The target was the RGS domain of mouse G protein-coupled receptor kinase 6: YHSLCERQPIGRLLFREFCATRPELTRCTAFLDGVSEYEVTPDEKRKACGRRLMQNFLSHTGPDLIPEVPRQLVSNCAQRLEQGPCKDLFQELTRLTHEYLSTAPFADYLDSIYFNRFL

The starting design was a 75-residue minibinder: SLSPAEREAKQRELEPQRKEFLELFTDALLERRREKNEREGKTPEEIERDLAEYKKKAEPYVEELYERLVEQQLN

Co-folded model of the target and the binder:
Amino acid sequence: YHSLCERQPIGRLLFREFCATRPELTRCTAFLDGVSEYEVTPDEKRKACGRRLMQNFLSHTGPDLIPEVPRQLVSNCAQRLEQGPCKDLFQELTRLTHEYLSTAPFADYLDSIYFNRFL
Amino acid sequence: SLSPAEREAKQRELEPQRKEFLELFTDALLERRREKNEREGKTPEEIERDLAEYKKKAEPYVEELYERLVEQQLN
């Protein structure tokens, strides 16, 4: 998963095209992109960036980012964000999102390519 | 659409990735095929024979898929 879908440029594009056909997967890739933006955001703007990211993807009242999002992890991220918005704040959520995508979604992706359903 | 200069730059960027994409994607397809064979209860020898035959079919398909994706990026 990581090498093919995230590191390899063409593989990344193809996987993202597959994810774009499914709203729940598009939300995952949008979150990952949002974390990348957060990590390069200047210090004075990073807290606001993190608040938007939390609201858009990790809201208690919104759709879950992944099927079994750890609520304590989300709560801890919210607390740490307000105390000091460090660059690695969302690293564990990012890892879990990649892990989720690497299971059933990745299997479905490979099956769709094998049977040309994706195209 | 890309200008001629942008197309050449993108093509040059993408060409070194061809070999890696083919290897990674073919390996992923083979692993998925192995998992299906194991669920069907095939012996290790039957699995290795099936994967060798499957690889012969998969590699040309993965090459075709790569070329289609590169064409999308260049147009």

The site was a largely helical surface on which target Leu4, Ile10, Leu14 and Leu110 formed a nonpolar patch, bordered by Arg7, Gln8, Pro9 and Asp111. The binder covered the patch with two helices, using Phe21, Leu24 and Phe25 from the first and Leu65, Tyr66 and Leu69 from the second, among others. All structures and effects on binding were computed, not measured. Each mutant was made from the best design so far, called the working design, and compared with it.

## Mutant 1: positions 20 and 21

Relative to the starting design, leucine in place of Glu20 with serine in place of Phe21 made the predicted interaction neither appreciably stronger nor weaker. On the first helix, Glu20 had formed a salt bridge with target Arg7, and Phe21 had rested against target Leu4, Gln8, Ile10 and Gly11. The mutant could not be placed reliably, so contacts did not explain why these losses were tolerated. Neither mutation was kept.

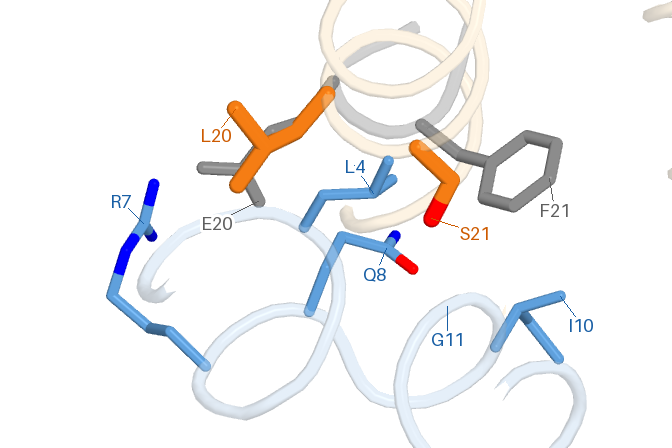
Leucine in place of Glu20 and serine in place of Phe21, laid onto the earlier pose, with old side chains gray, new ones orange and target Leu4, Arg7, Gln8, Ile10 and Gly11 blue. Here and below, any dashes link polar atoms that lie close in one sampled model; the text counts only contacts that most of the models share.

## Mutant 2: positions 65 and 66

With valine in place of Leu65 and histidine in place of Tyr66, predicted binding went up. On the second helix, the shorter Val65 retained target Leu14 but no longer reached Ile113, while His66 met target Ile10 as the tyrosine had. Target Gln8 gained a hydrogen bond from binder Glu20 and lost contact with binder Phe21. Neither mutation could be credited alone, and both entered the working design.

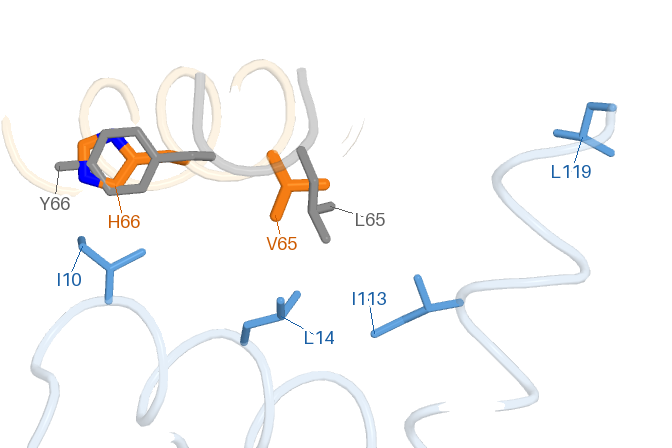
Valine in place of Leu65 and histidine in place of Tyr66, with target Ile10, Leu14, Ile113 and Leu119.

## Mutant 3: position 20

With lysine in place of Glu20, the modelled affinity moved downward. The glutamate had hydrogen-bonded to target Gln8. No dependable pose emerged, but lysine cannot accept a hydrogen bond, and its positive charge may have been unfavorable near target Arg7. Glu20 was retained.

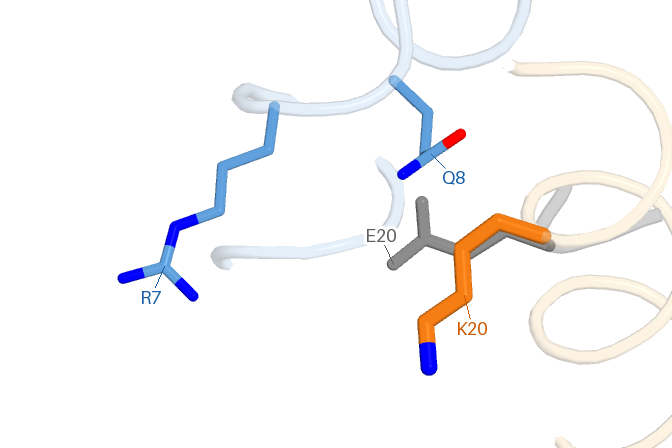
Lysine in place of Glu20, with target Arg7 and Gln8.

## Mutant 4: position 20

The predicted affinity of the mutant with glutamine in place of Glu20 came out behind that of the working design. Gln20 still touched target Gln8 but made no hydrogen bond to it. Binder Phe21 regained target Gln8, and binder Tyr61 lost target Arg117. Because glutamine is close to glutamate in size, the result suggested that the carboxylate itself mattered, and Glu20 stayed.

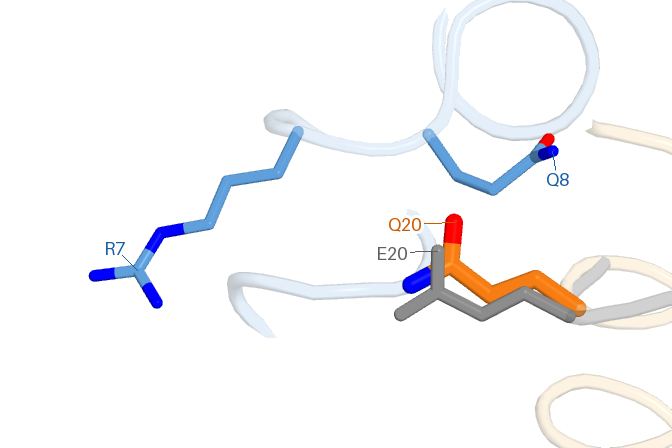
Glutamine in place of Glu20, with target Arg7 and Gln8.

## Mutant 5: position 57

Introducing isoleucine in place of Lys57 decreased the computed affinity. Both side chains lay against target Phe118 from the second helix, so greater hydrophobicity brought no new partner. Elsewhere, binder Phe21 gained contact with target Gln8 while binder Glu20 lost its hydrogen bond to that residue, a possible indirect cause of the decline. The mutation was dropped.

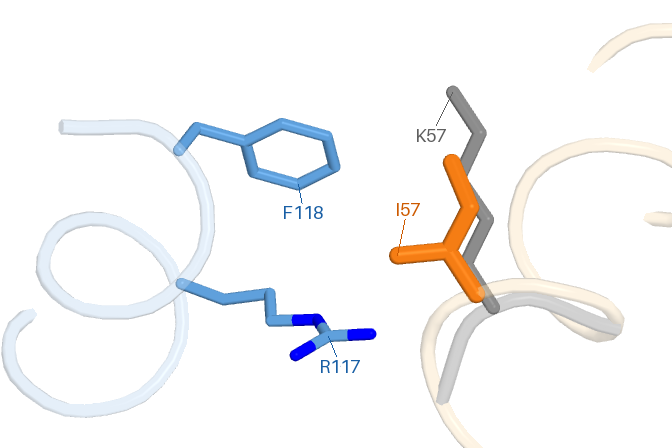
Isoleucine in place of Lys57, with target Arg117 and Phe118.

## Mutant 6: position 25

Relative to the working design, valine in place of Phe25 weakened the predicted interaction. From the first helix, the ring had spanned target Leu4, Leu14, Tyr109, Leu110 and Ile113. The mutant's placement was uncertain, but valine was probably too small to cover so broad a nonpolar surface. Phe25 was kept.

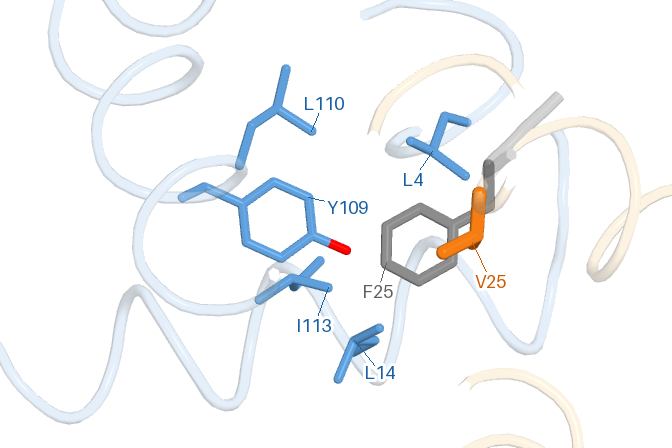
Valine in place of Phe25, with target Leu4, Leu14, Tyr109, Leu110 and Ile113.

## Mutant 7: position 68

With histidine in place of Arg68, predicted binding went down sharply. The arginine, on the second helix, had formed a salt bridge with target Glu17. Histidine is shorter and mostly uncharged, so it probably could not sustain that pairing, although no reliable structure was available to show this. The working design was unchanged.

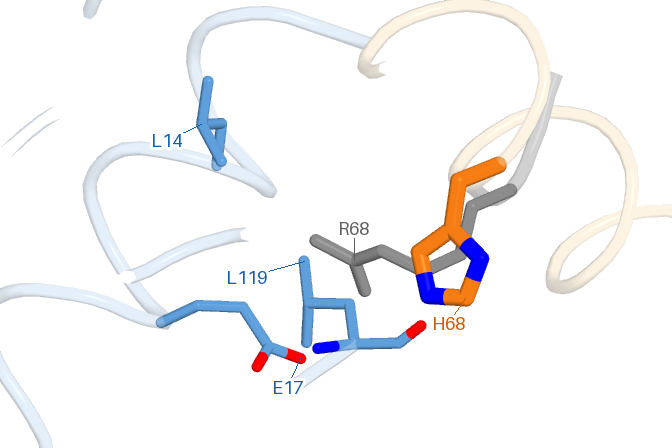
Histidine in place of Arg68, with target Leu14, Glu17 and Leu119.

## Mutant 8: position 70

With alanine in place of Val70, the computed affinity moved downward. The valine had touched target Ile10 from the second helix, whereas alanine made no consistent contact, and the binder shifted. Binder Gln17 and Arg18 reached target Ile10 and binder Phe21 reached target Leu14, but binder Phe25 lost target Leu4, Leu14 and Tyr109. Val70, which may have helped to position the helices, was retained.

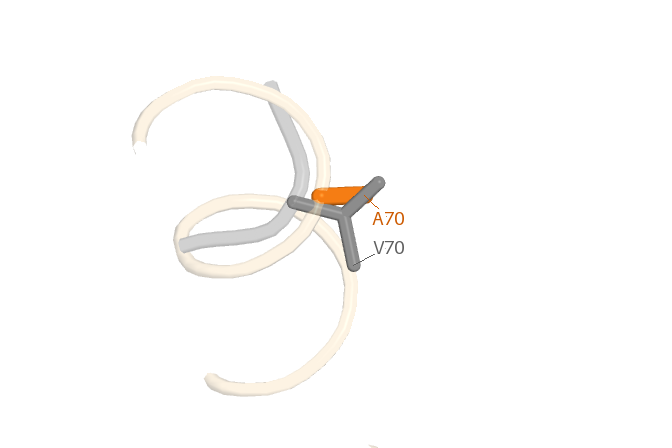
Alanine in place of Val70, with the old binder laid onto the new pose and no target residue near enough to draw.

## Mutant 9: positions 20 and 68

The mutant with lysine in place of both Glu20 and Arg68 came out far behind the working design in predicted affinity. The original residues had supplied a hydrogen bond to target Gln8 and a salt bridge to target Glu17, and the new contacts could not be modelled with confidence. Lysine at position 20 had already been unfavorable alone, so whether it could stand in for arginine at position 68 remained unresolved. Both mutations were discarded.

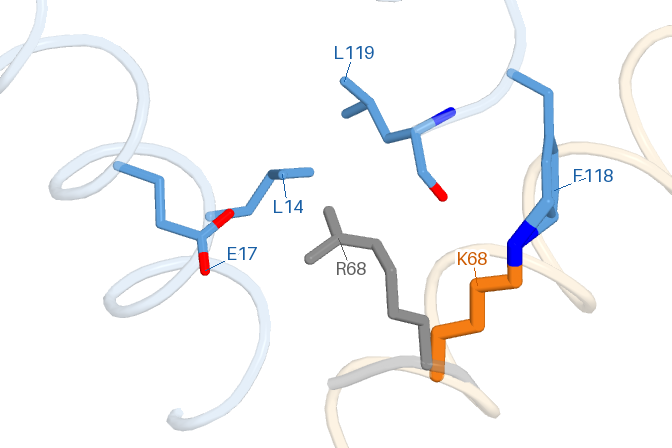
Lysine in place of Arg68, with target Leu14, Glu17, Phe118 and Leu119.

## Mutant 10: position 69

Introducing tyrosine in place of Leu69 decreased the predicted affinity. The leucine had contacted target Ile10 and Leu14, but tyrosine kept only Ile10. On the neighboring helix, binder Gln17 and Glu20 both lost hydrogen bonds to target Gln8, and binder Phe21 exchanged target Leu4 for Gln8 and Leu14. The bulkier ring may have disturbed the seating of both helices, and it was not adopted.

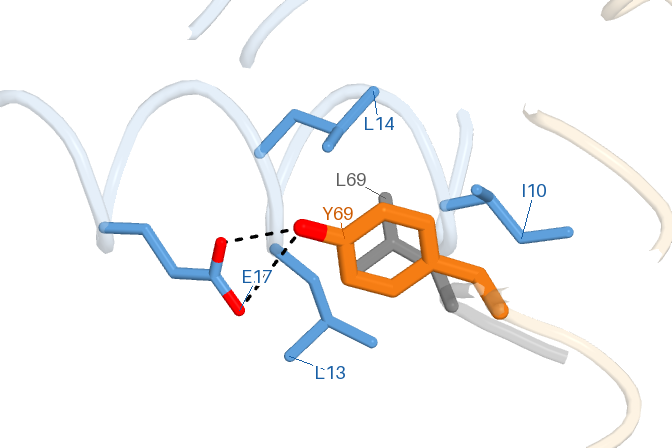
Tyrosine in place of Leu69, with target Ile10, Leu13, Leu14 and Glu17.

## Mutant 11: position 62

Relative to the working design, alanine in place of Val62 strengthened the predicted interaction. Neither residue at this second-helix position made lasting contact with the target. However, binder Phe25, Ala28 and Leu29 all gained target Phe115, while Phe25 gave up target Tyr109 and Ile113 and Ala28 gave up target Leu110. The smaller side chain perhaps acted indirectly by permitting this nonpolar repacking. Ala62 was carried forward.

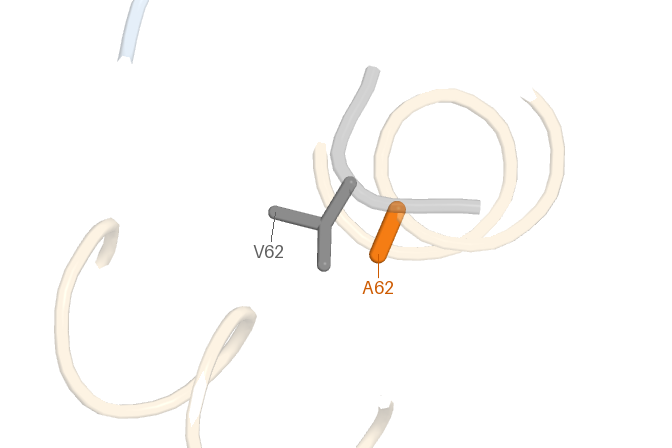
Alanine in place of Val62, with no target residue near enough to draw.

## Mutant 12: position 25

With valine in place of Phe25, now alongside Ala62, predicted binding went down steeply. Phenylalanine had contacted target Leu4, Leu14 and Phe115, whereas valine reached only Phe115. Binder Gln17 also lost a hydrogen bond to target Gln8, and binder Ala28 and Leu29 lost target Phe115 and Asn116, respectively. Both backgrounds thus pointed to a need for a large side chain, and Phe25 remained.

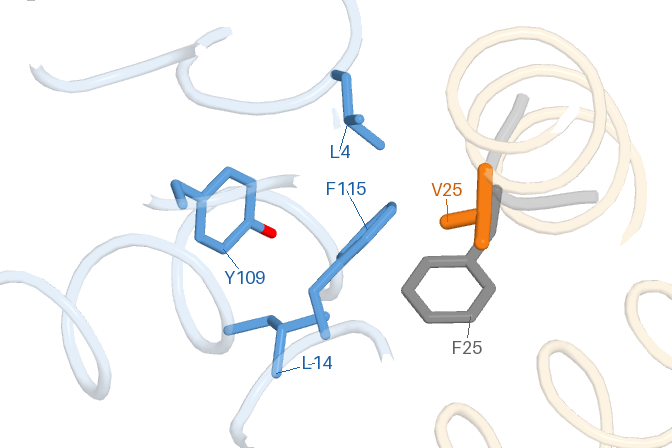
Valine in place of Phe25, with target Leu4, Leu14, Tyr109 and Phe115.

## Mutant 13: position 21

With valine in place of Phe21, the modelled affinity moved far downward, and the mutation was rejected. The ring had covered target Leu4, Gln8, Ile10 and Gly11, and the mutant gave no trustworthy pose. Valine may have left the space over the glycine unfilled. Size alone was an incomplete explanation, however, since serine here had been tolerated together with Leu20 in the starting design.

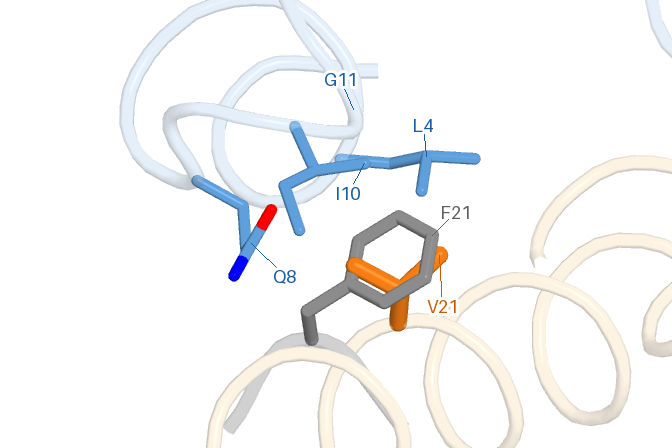
Valine in place of Phe21, with target Leu4, Gln8, Ile10 and Gly11.

## Mutant 14: position 13

The predicted affinity of the mutant with tyrosine in place of Glu13 came out far ahead of that of the working design. The glutamate, early in the first helix, had no stable partner on the target, whereas tyrosine lay against target Pro9. Aromatic rings pair well with proline, which plausibly explained the gain. Target Ile10 gained binder Gln17 but lost binder Leu14 and Val70, and binder Arg32 lost a hydrogen bond to the backbone of target Ala107. Tyr13 joined the working design.

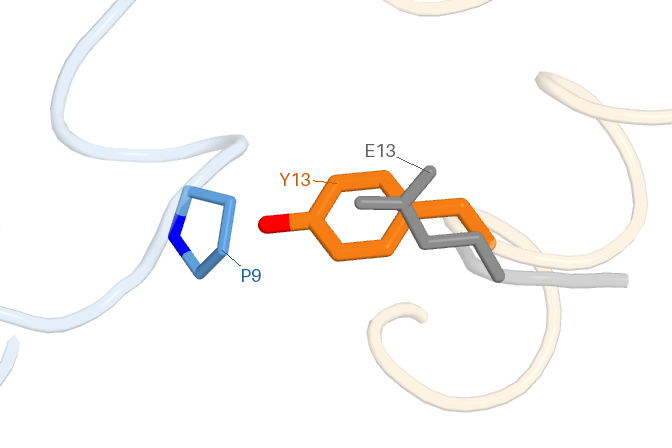
Tyrosine in place of Glu13, with target Pro9.

## Mutant 15: position 14

Introducing tyrosine in place of binder Leu14 greatly decreased the computed affinity. The leucine had only grazed target Ile10. Tyrosine made fuller contact with it, as did binder Val70, but binder Gln17 lost both that residue and a hydrogen bond to target Gln8. The added packing appeared to come at the expense of Gln17, and the mutation was not kept.

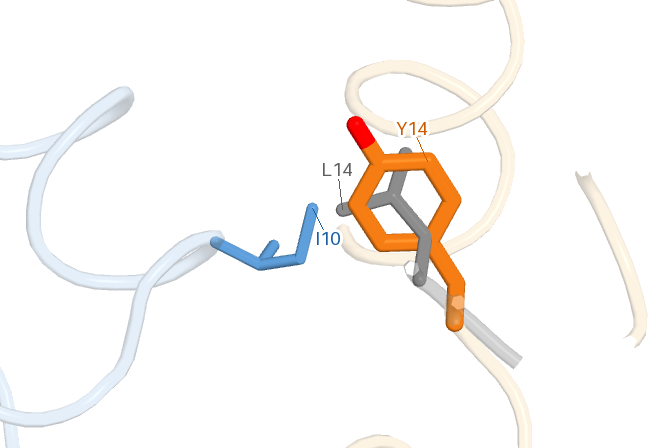
Tyrosine in place of binder Leu14, with target Ile10.

## Mutant 16: positions 14 and 66

Relative to the working design, tyrosine in place of both binder Leu14 and His66 left the predicted interaction about as strong. Tyr14 contacted target Ile10 and Leu13, and Tyr66 met target Ile10 as the histidine had. Comparison with the previous mutant suggested that Tyr66 offset the cost of Tyr14, perhaps by changing the fit around target Ile10. Neither mutation was carried forward.

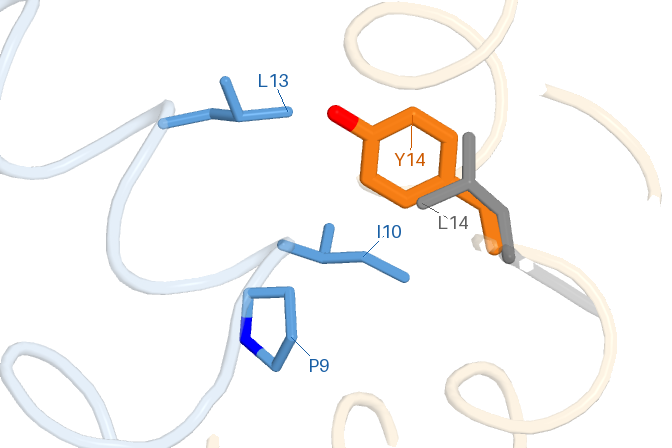
Tyrosine in place of binder Leu14, with target Pro9, Ile10 and Leu13.

## Final design and target preferences

The best design was mutant 14, which carried Tyr13, Ala62, Val65 and His66 and was predicted to bind far better than the start, with a confidently modelled interface: SLSPAEREAKQRYLEPQRKEFLELFTDALLERRREKNEREGKTPEEIERDLAEYKKKAEPYAEEVHERLVEQQLN

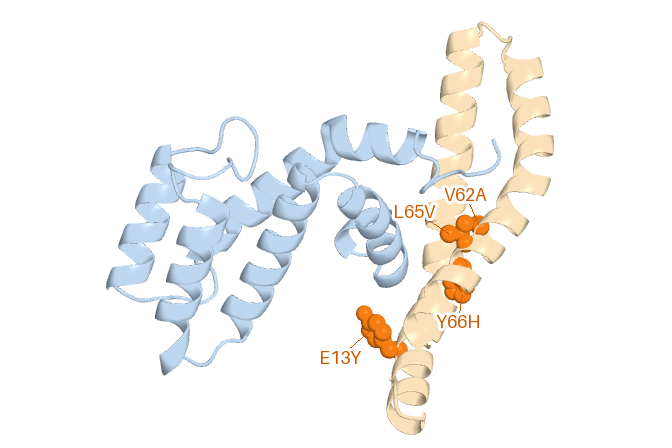
The whole final complex, with the target pale blue, the binder pale orange and side chains that differ from the start as orange spheres.

The predictions favored a nonpolar center, with large rings at binder positions 21 and 25 and leucine at 69 covering target Leu4, Ile10, Gly11, Leu14 and Phe115. Around it, they favored tyrosine at 13 against target Pro9, glutamine at 17 and glutamate at 20 hydrogen-bonded to target Gln8, and arginine at 68 paired with target Glu17. Alanine was preferred to valine at 62 without steadily touching the target, and Val65 and His66 were supported only as a pair.

The predictions disfavored valine at binder positions 21 and 25, lysine or glutamine at 20, isoleucine at 57, histidine at 68 and alanine at 70. Tyrosine was unfavorable at 69, and at 14 unless accompanied by Tyr66. Several weaker-ranked mutants lost a hydrogen bond to target Gln8, suggesting that added packing was favored only where it left those bonds intact.